The binder covered a mostly helical surface of a bacterial transcriptional regulator of the BadM/Rrf2 family, where exposed nonpolar side chains lay among charged and polar ones. It was a 68-residue minibinder with two helices joined by a loop.

Target sequence: MKISQKGLYALQAMMMLARHHQEGPIKIREIAVEEVLPEKFLEIILIELKNARLVESTRGARGGYRLRRLPSDIHLSEVIRVIDGPLAPFGDAEHLRELISRDASHRALYKVFLAVRNSASRILESTTLADIANLELPDSKKQSKKQKSDAVSAFPGAAPVPDRIEIPGLARARS

Starting binder sequence: GIPELEARLRELKAEFDARDAAASRYKARVGDDMSGRERRTYVRMLRQMADVFLQIEQVQEELAAARQ

The two are predicted to dock like this:
């Protein structure tokens, strides 16, 4: 089963919004900095999530994005479906059932694939943003990134020195 | 090989920068309250940028694997 890289980034953004849900809207720039993503890439993700009514946006100096429902009411499968479409490792369940019914030589293999698919779906459909935000609350300050908050690199020329992680959204993000 | 991947990465980064600039100019021209057509155009520009960004990440992973 594969969740696209875009889907993973959408989940990361949603987890950040979940952690800050009680604090009000978060500006897209803040999400982009925390998740190390280009702001315009994140913007398309947030537009898709807003169109699906998973997030909402507010204008103004204290505006930004926030979840439209409680983190405990939003399941991982909802986010993945918005970005990647139906969860279908090995094909959709109807296709696998068709193969099971008409290909007796490989029926047992397809039954295994269907079981794997159904298990993955059940996990993603029963896991909420609250479940994983609570488990992963970073404490953070220890090695936090905040230590570089603007720091120094700011001044040789006023341009930040975005070492290599930031260049036009070149987030080495994942691993 | 590695030189071809490096050349591809440079091309993709240039394309990303060009599309980033074009999207920014478009947004500055039409403003924050976009009409339906203007919003559809802007979203298409953003989607094209997103595709380039994901290709950059793919090539970077291929380069990392090739460089041991």
């Amino acid at each position: 089963m594969k969740i696209s890289q875009k889907g993973l980034y959408a989940l990361q953004a949603m987890m950040m919004l979940a952690r800050h849900h009680q604090e009000g809207p978060i500006k897209i720039r803040e999400i982009a900095v925390e998740e190390v993503l280009p702001e315009k890439f994140l913007e398309i993700i947030l537009i898709e999530l807003k169109n699906a009514r998973l997030v909402e946006s507010t204008r103004g100096a204290r505006g930004g994005y926030r979840l439209r429902r409680l983190p405990s009411d939003i399941h991982l499968s909802e986010v993945i479906r918005v970005i990647d479409g139906p969860l279908a490792p090995f094909g959709d369940a109807e296709h696998l059932r068709e193969l099971i019914s008409r290909d007796a030589s490989h029926r047992a293999l397809y039954k295994v694939f269907l079981a794997v698919r159904n298990s993955a779906s059940r996990i993603l459909e029963s896991t909420t943003l609250a479940d994983i935000a609570n488990l992963e609350l970073p404490d953070s300050k220890k090695q936090s990134k905040k230590q570089k908050s603007d720091a120094v690199s700011a001044f040789p020329g006023a341009a930040p020195v975005p070492d290599r992680i930031e260049i036009p959204g070149l987030a080495r993000a994942r691993s | 090989g590695i030189p071809e991947l490096e050349a591809r990465l440079r091309e993709l980064k240039a394309e990303f920068d060009a599309r980033d600039a074009a999207a920014s100019r478009y947004k500055a021209r039409v403003g924050d309250d976009m009409s339906g057509r203007e919003r559809r155009t802007y979203v298409r520009m953003l989607r094209q940028m997103a595709d380039v960004f994901l290709q950059i990440e793919q090539v970077q992973e291929e380069l990392a694997a090739a460089r041991q």

The binder's second helix ran from the target's Ile47 and Glu48, across Ile44 and Phe41, to Gln5 and Tyr9. Its first helix met the target's Pro38 and Lys40. All structures and outcomes here were computed, so the rankings reflect predicted interfaces and not measured affinities.

## Step 1: Glu61Arg

The binder's Glu61, late in the second helix, had no steady contact with the target. In terms of predicted binding, Glu61Arg was a large improvement over the starting design, and it was carried forward. The arginine only grazed the target's Gln5. Elsewhere, binder Leu54 gained contact with target Tyr9, while binder Val43 left target Ile47. These contacts hardly explained so large a gain, and removing the negative charge may have mattered most.

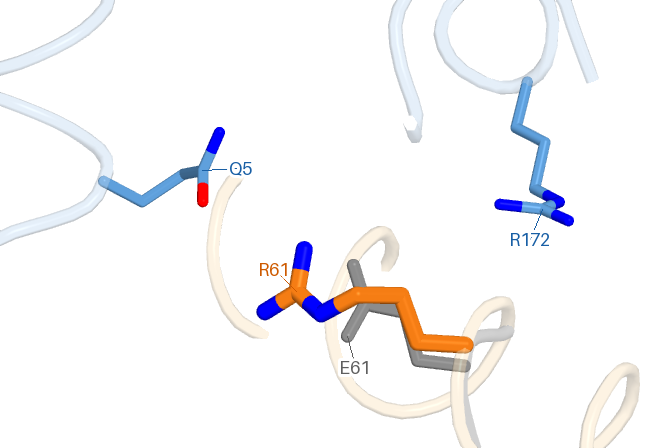
Glu61Arg, with the old side chain in gray, the new one in orange, and the target's Gln5 and Arg172 in blue. Dashes in these pictures mark polar contacts in a single prediction; some don't hold up in repeat predictions, and the text doesn't count them.

## Step 2: Ala50Ile and Gln60Trp

On the binder's second helix, Ala50 rested against target Phe41, while Gln60 had no lasting partner on the target. For this binder, Ala50Ile with Gln60Trp was predicted to hinder binding severely, and the pair was dropped. The variant could not be placed on the target with confidence. A branched isoleucine may have crowded a site suited to a methyl group, although the two changes were not separated.

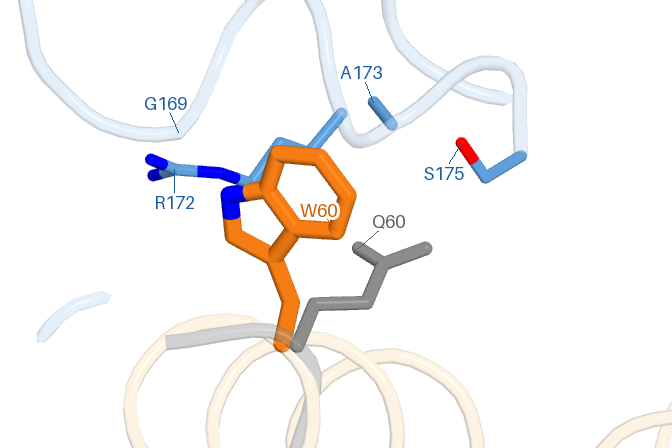
Gln60Trp, laid onto the earlier design's pose, with the target's Gly169, Arg172, Ala173 and Ser175.

## Step 3: Arg39Phe and Glu57Gln

Early in the second helix, binder Arg39 brushed target Ile47; farther along, binder Glu57 lay against target Tyr9 and hydrogen-bonded to it. With Arg39Phe and Glu57Gln, predicted binding got far worse, and neither was kept. Phe39 packed against Ile47, and Gln57 retained the hydrogen bond while touching target Ile165. The binder shifted, gaining contacts with the target's Glu166 and Pro168 but bringing its own Arg47 near target Lys6. Repulsion between those positive charges may have contributed, but neither change could be blamed alone.

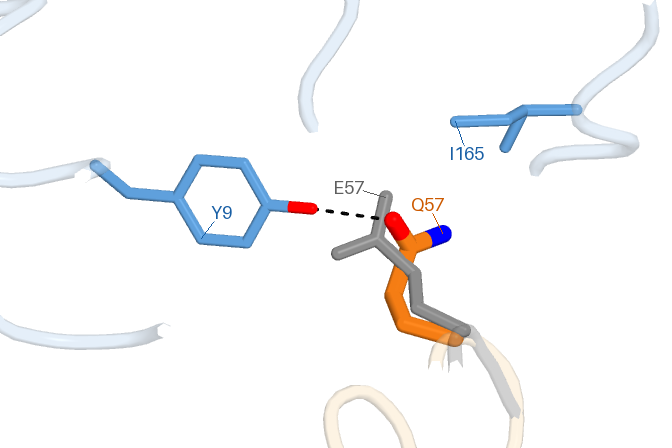
Glu57Gln with the target's Tyr9 and Ile165, the old binder laid onto the new pose.

## Step 4: Ala50Leu and Gln60Asn

Ala50Leu enlarged the binder residue facing target Phe41, and Gln60Asn shortened one with no steady target contact. The model suggested that the pair greatly hindered recognition of the target, so the best design so far stood. No reliable pose emerged. Crowding at position 50 was again plausible, though the accompanying change left the cause open.

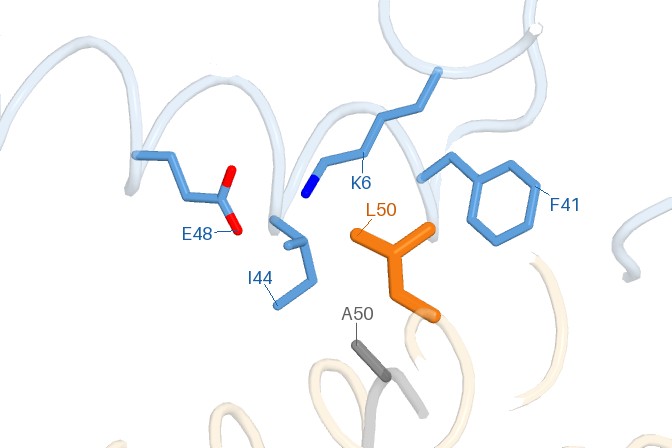
Ala50Leu with the target's Lys6, Phe41, Ile44 and Glu48.

## Step 5: Ala23Ile and Arg39Trp

Ala23, in the binder's first helix, touched target Lys40, and binder Arg39 just reached target Ile47. In terms of computed binding, Ala23Ile with Arg39Trp was an improvement over the best design so far, and both were retained. Ile23 stayed against Lys40, and Trp39 settled onto Ile47. Binder Met49 gained contact with target Phe41, while the salt bridge from binder Lys27 to target Glu43 was lost. The larger nonpolar side chains probably buried more surface, though their separate shares were unknown.

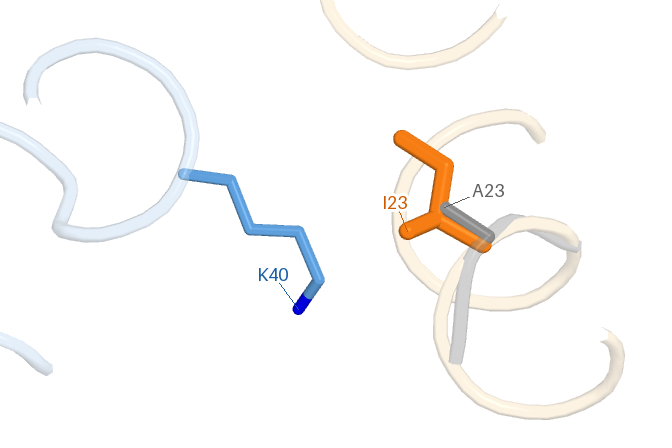
Ala23Ile with the target's Lys40, the old binder laid onto the new pose.

## Step 6: Phe53Leu and Ile56Ala

The binder's Phe53, on the second helix, nestled against the target's Leu37, Pro38 and Phe41; binder Ile56 made no consistent contact. Together, Phe53Leu and Ile56Ala were predicted to hinder binding greatly and were discarded. The complex had no dependable arrangement. Leucine probably could not cover the same patch as the broad aromatic ring, though the loss of Ile56 may also have counted.

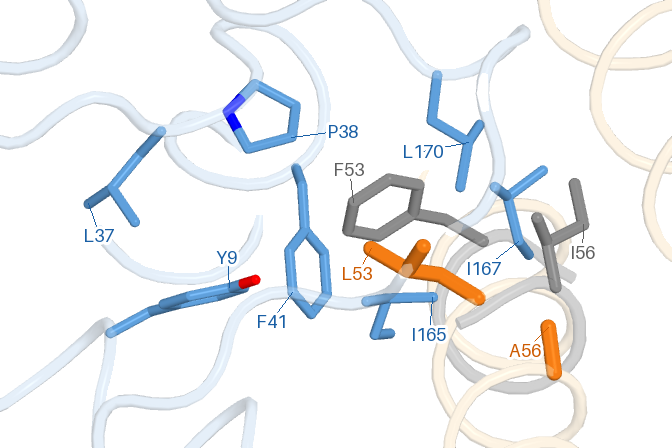
Phe53Leu and Ile56Ala with target residues including Tyr9, Leu37, Pro38 and Phe41.

## Step 7: Arg47Met

Midway along the second helix, binder Arg47 leaned on target Ile44 and formed a salt bridge with target Glu48. When it came to Arg47Met, modelled binding got much worse, and arginine stayed. The variant's position on the target was uncertain. Methionine can mimic arginine's nonpolar stem but not its charged tip, which suggested that the salt bridge mattered.

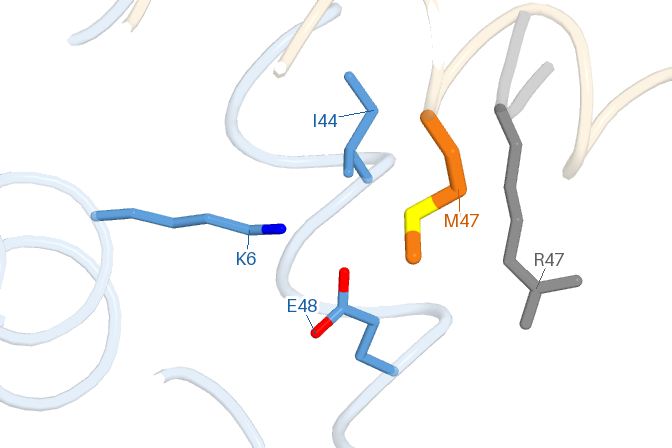
Arg47Met with the target's Lys6, Ile44 and Glu48.

## Step 8: Ala50Met

Ala50Met alone replaced the binder's methyl group against target Phe41 with a long, flexible side chain. The model suggested that this severely hindered recognition, and alanine was retained. No trustworthy pose was found. With methionine failing by itself, as isoleucine and leucine had in pairs, the likeliest reading was that the helix lay too close to the target here to admit a large residue.

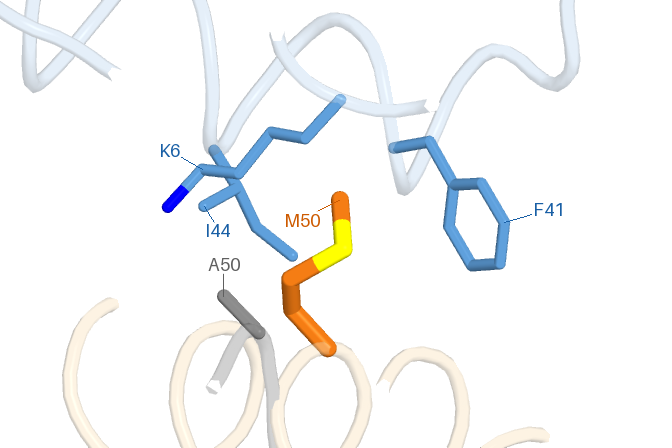
Ala50Met with the target's Lys6, Phe41 and Ile44.

## Step 9: Met49Phe

The neighbouring binder residue, Met49, lay against the target's Lys40 and Phe41. In terms of expected binding, Met49Phe was an improvement and gave the new best design so far. The ring kept both contacts and added target Pro38, while binder Phe53 reached target Tyr9. A flat, rigid side chain probably covered this nonpolar patch more fully than methionine had.

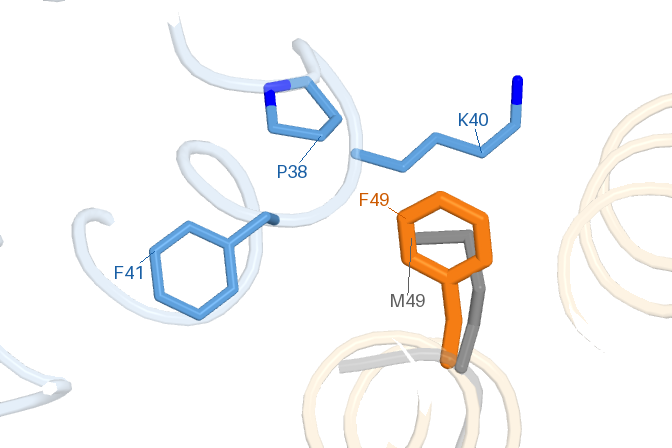
Met49Phe with the target's Pro38, Lys40 and Phe41.

## Step 10: Gln48Glu

The binder's Gln48, also on the second helix, had no regular contact with the target. For this binder, Gln48Glu was predicted to be roughly binding-neutral, and it was not adopted. The pose shifted, but the glutamate likewise found no partner, so its charge presumably lay too far from the target to matter.

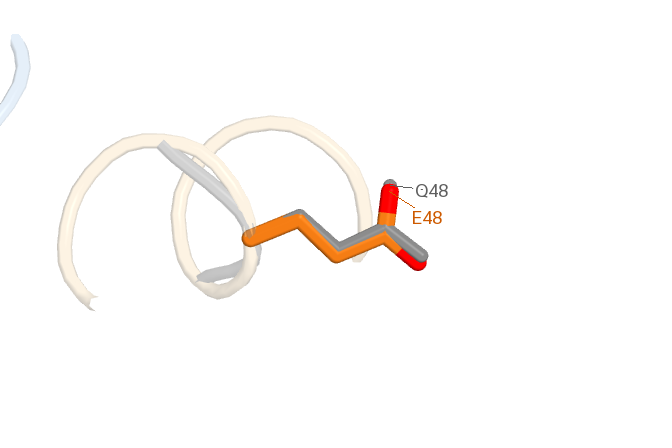
Gln48Glu, the old binder laid onto the new pose, with no target residue close enough to be drawn.

## Step 11: Asp32Asn and Arg61Tyr

Asp32, in the binder's loop, skimmed target Arg59, and binder Arg61 by now touched and hydrogen-bonded to target Gln5. With Asp32Asn and Arg61Tyr, predicted binding stayed about where it was, and the pair was set aside. Asn32 made a backbone hydrogen bond with Arg59, while Tyr61 had no steady target contact. Either the gain offset the loss, or neither peripheral contact counted for much.

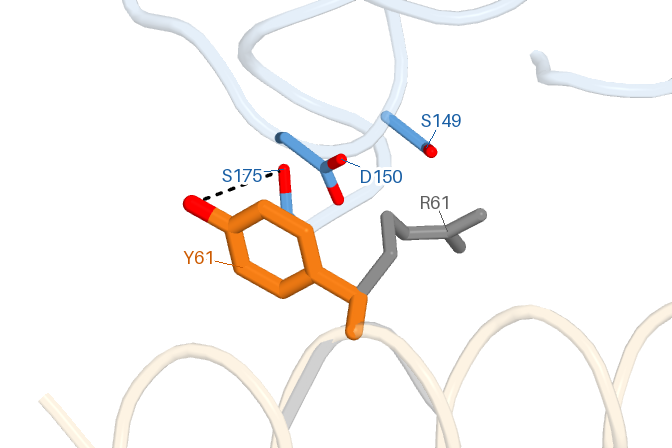
Arg61Tyr with the target's Ser149, Asp150 and Ser175, the old binder laid onto the new pose.

## Step 12: Asp20Ser and Leu46Phe

In the first helix, binder Asp20 lay against target Lys40 and formed a salt bridge with it. In the second, binder Leu46 fitted among the target's Lys40, Glu43 and Ile44. The model suggested that Asp20Ser with Leu46Phe strongly hindered recognition, and both were rejected. The binder could no longer be positioned reliably. The missing charge pair, an oversized ring, or both could have been responsible.

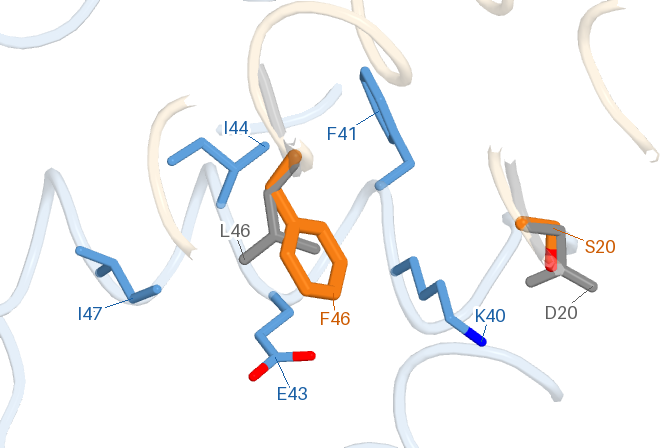
Leu46Phe and Asp20Ser, laid onto the earlier design's pose, with the target's Lys40, Phe41, Glu43, Ile44 and Ile47.

## Step 13: Leu54Asn

Leu54, on the binder's second helix, sat among the target's Gln5, Lys6, Tyr9 and Phe41. In terms of predicted binding, Leu54Asn was a large setback from the best design so far, and leucine remained. The prediction yielded no convincing pose. Burying a polar amide beside aromatic rings would probably have cost its hydrogen bonds to water without replacing leucine's packing.

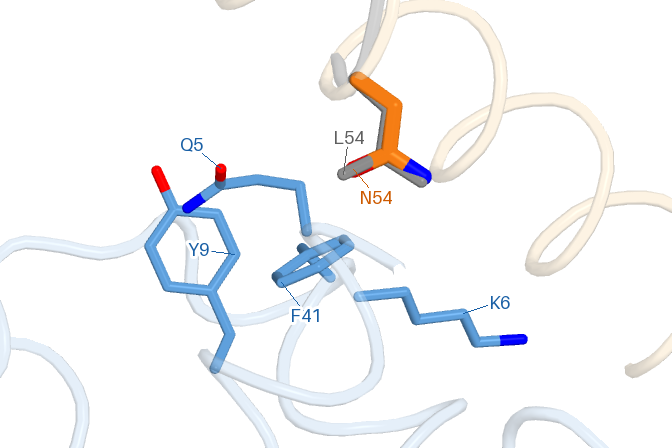
Leu54Asn, laid onto the earlier design's pose, with the target's Gln5, Lys6, Tyr9 and Phe41.

## Step 14: Arg61Gln

Arg61Gln shortened and neutralized the binder side chain that hydrogen-bonded to target Gln5. The change was computed to be essentially binding-neutral and was not carried forward. Glutamine made only glancing contact with Gln5. Both the hydrogen bond and the positive charge thus seemed dispensable, supporting the idea that the gain in step 1 came from removing glutamate.

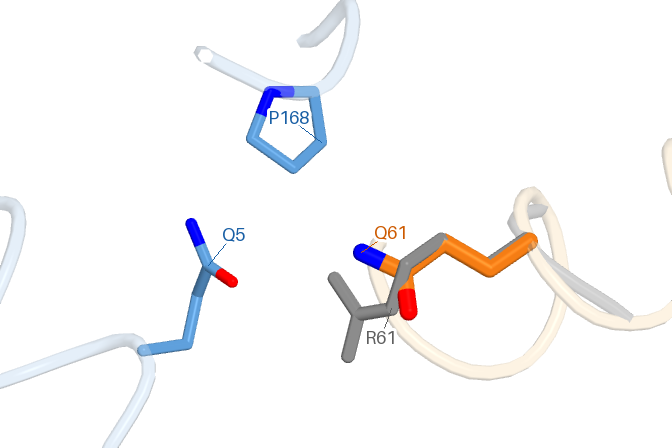
Arg61Gln with the target's Gln5 and Pro168, the old binder laid onto the new pose.

## Step 15: Ser24Asp

The binder's Ser24, in the first helix, hydrogen-bonded to target Lys40. When it came to Ser24Asp, modelled binding stayed much where it was, and serine was kept. The aspartate formed a salt bridge with Lys40. Because that lysine was already paired with binder Asp20, another carboxylate may have gained no more than it cost to strip of water.

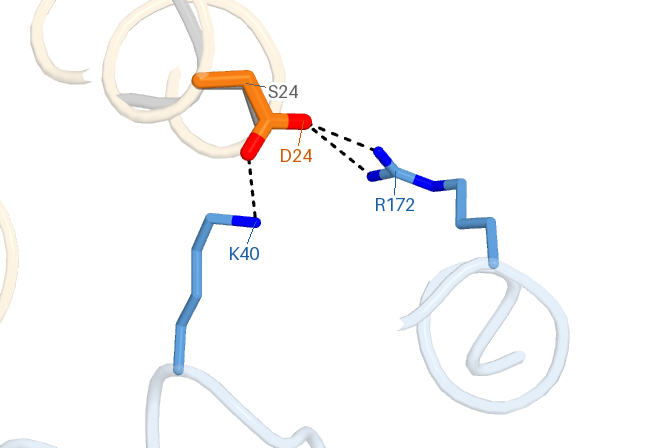
Ser24Asp with the target's Lys40 and Arg172, the old binder laid onto the new pose.

## Step 16: Gly36Pro and Glu57Lys

Binder Gly36, near the start of the second helix, had no persistent target contact, while binder Glu57 hydrogen-bonded to target Tyr9. The model suggested that Gly36Pro with Glu57Lys did not appreciably affect recognition, and neither was adopted. Pro36 stayed clear of the interface, and Lys57 rested against Tyr9 without the hydrogen bond. Packing may have substituted for that bond, although opposing effects of the two changes could not be excluded.

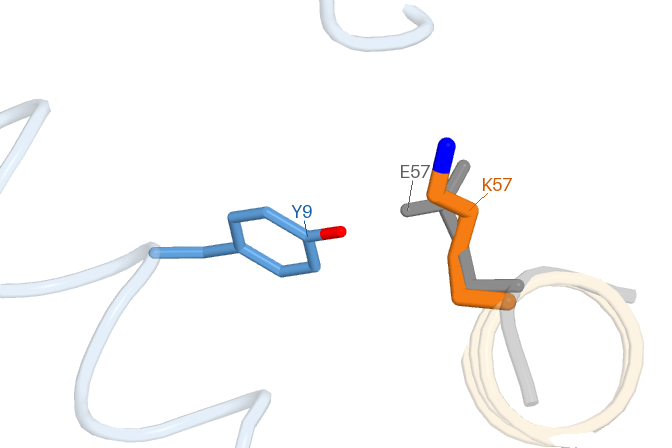
Glu57Lys with the target's Tyr9.

## The resulting design

The best design overall came from step 9 and carried Ala23Ile, Arg39Trp, Met49Phe and Glu61Arg. Its predicted binding ranked far above that of the start, and its interface was modelled with confidence.

Final binder sequence: GIPELEARLRELKAEFDARDAAISRYKARVGDDMSGREWRTYVRMLRQFADVFLQIEQVQRELAAARQ

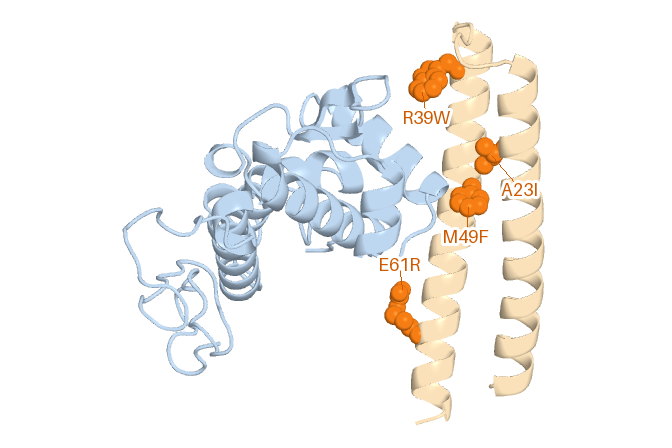
The whole final complex, with the target in pale blue, the binder in pale orange, and side chains that differ from the start as orange spheres.

The predictions favored a closely fitted nonpolar centre around the target's Pro38, Phe41 and Ile44. On the binder, this meant phenylalanine at 49, a small alanine at 50 and a hydrophobic leucine at 54. Paired changes also pointed, less directly, to keeping Leu46 and Phe53, and to isoleucine at 23 together with tryptophan at 39, against the target's Lys40 and Ile47 respectively.

Around that centre, the predictions favored complementary charges: binder Arg47 opposite target Glu48 and, less certainly, binder Asp20 opposite target Lys40. Binder positions 24 and 48 tolerated an acid without benefit, whereas position 61 did about as well with glutamine as with arginine and poorly with glutamate. The choices they most clearly disfavored in the binder were bulk at 50, a polar residue at 54, loss of the positive charge at 47 and a negative charge at 61.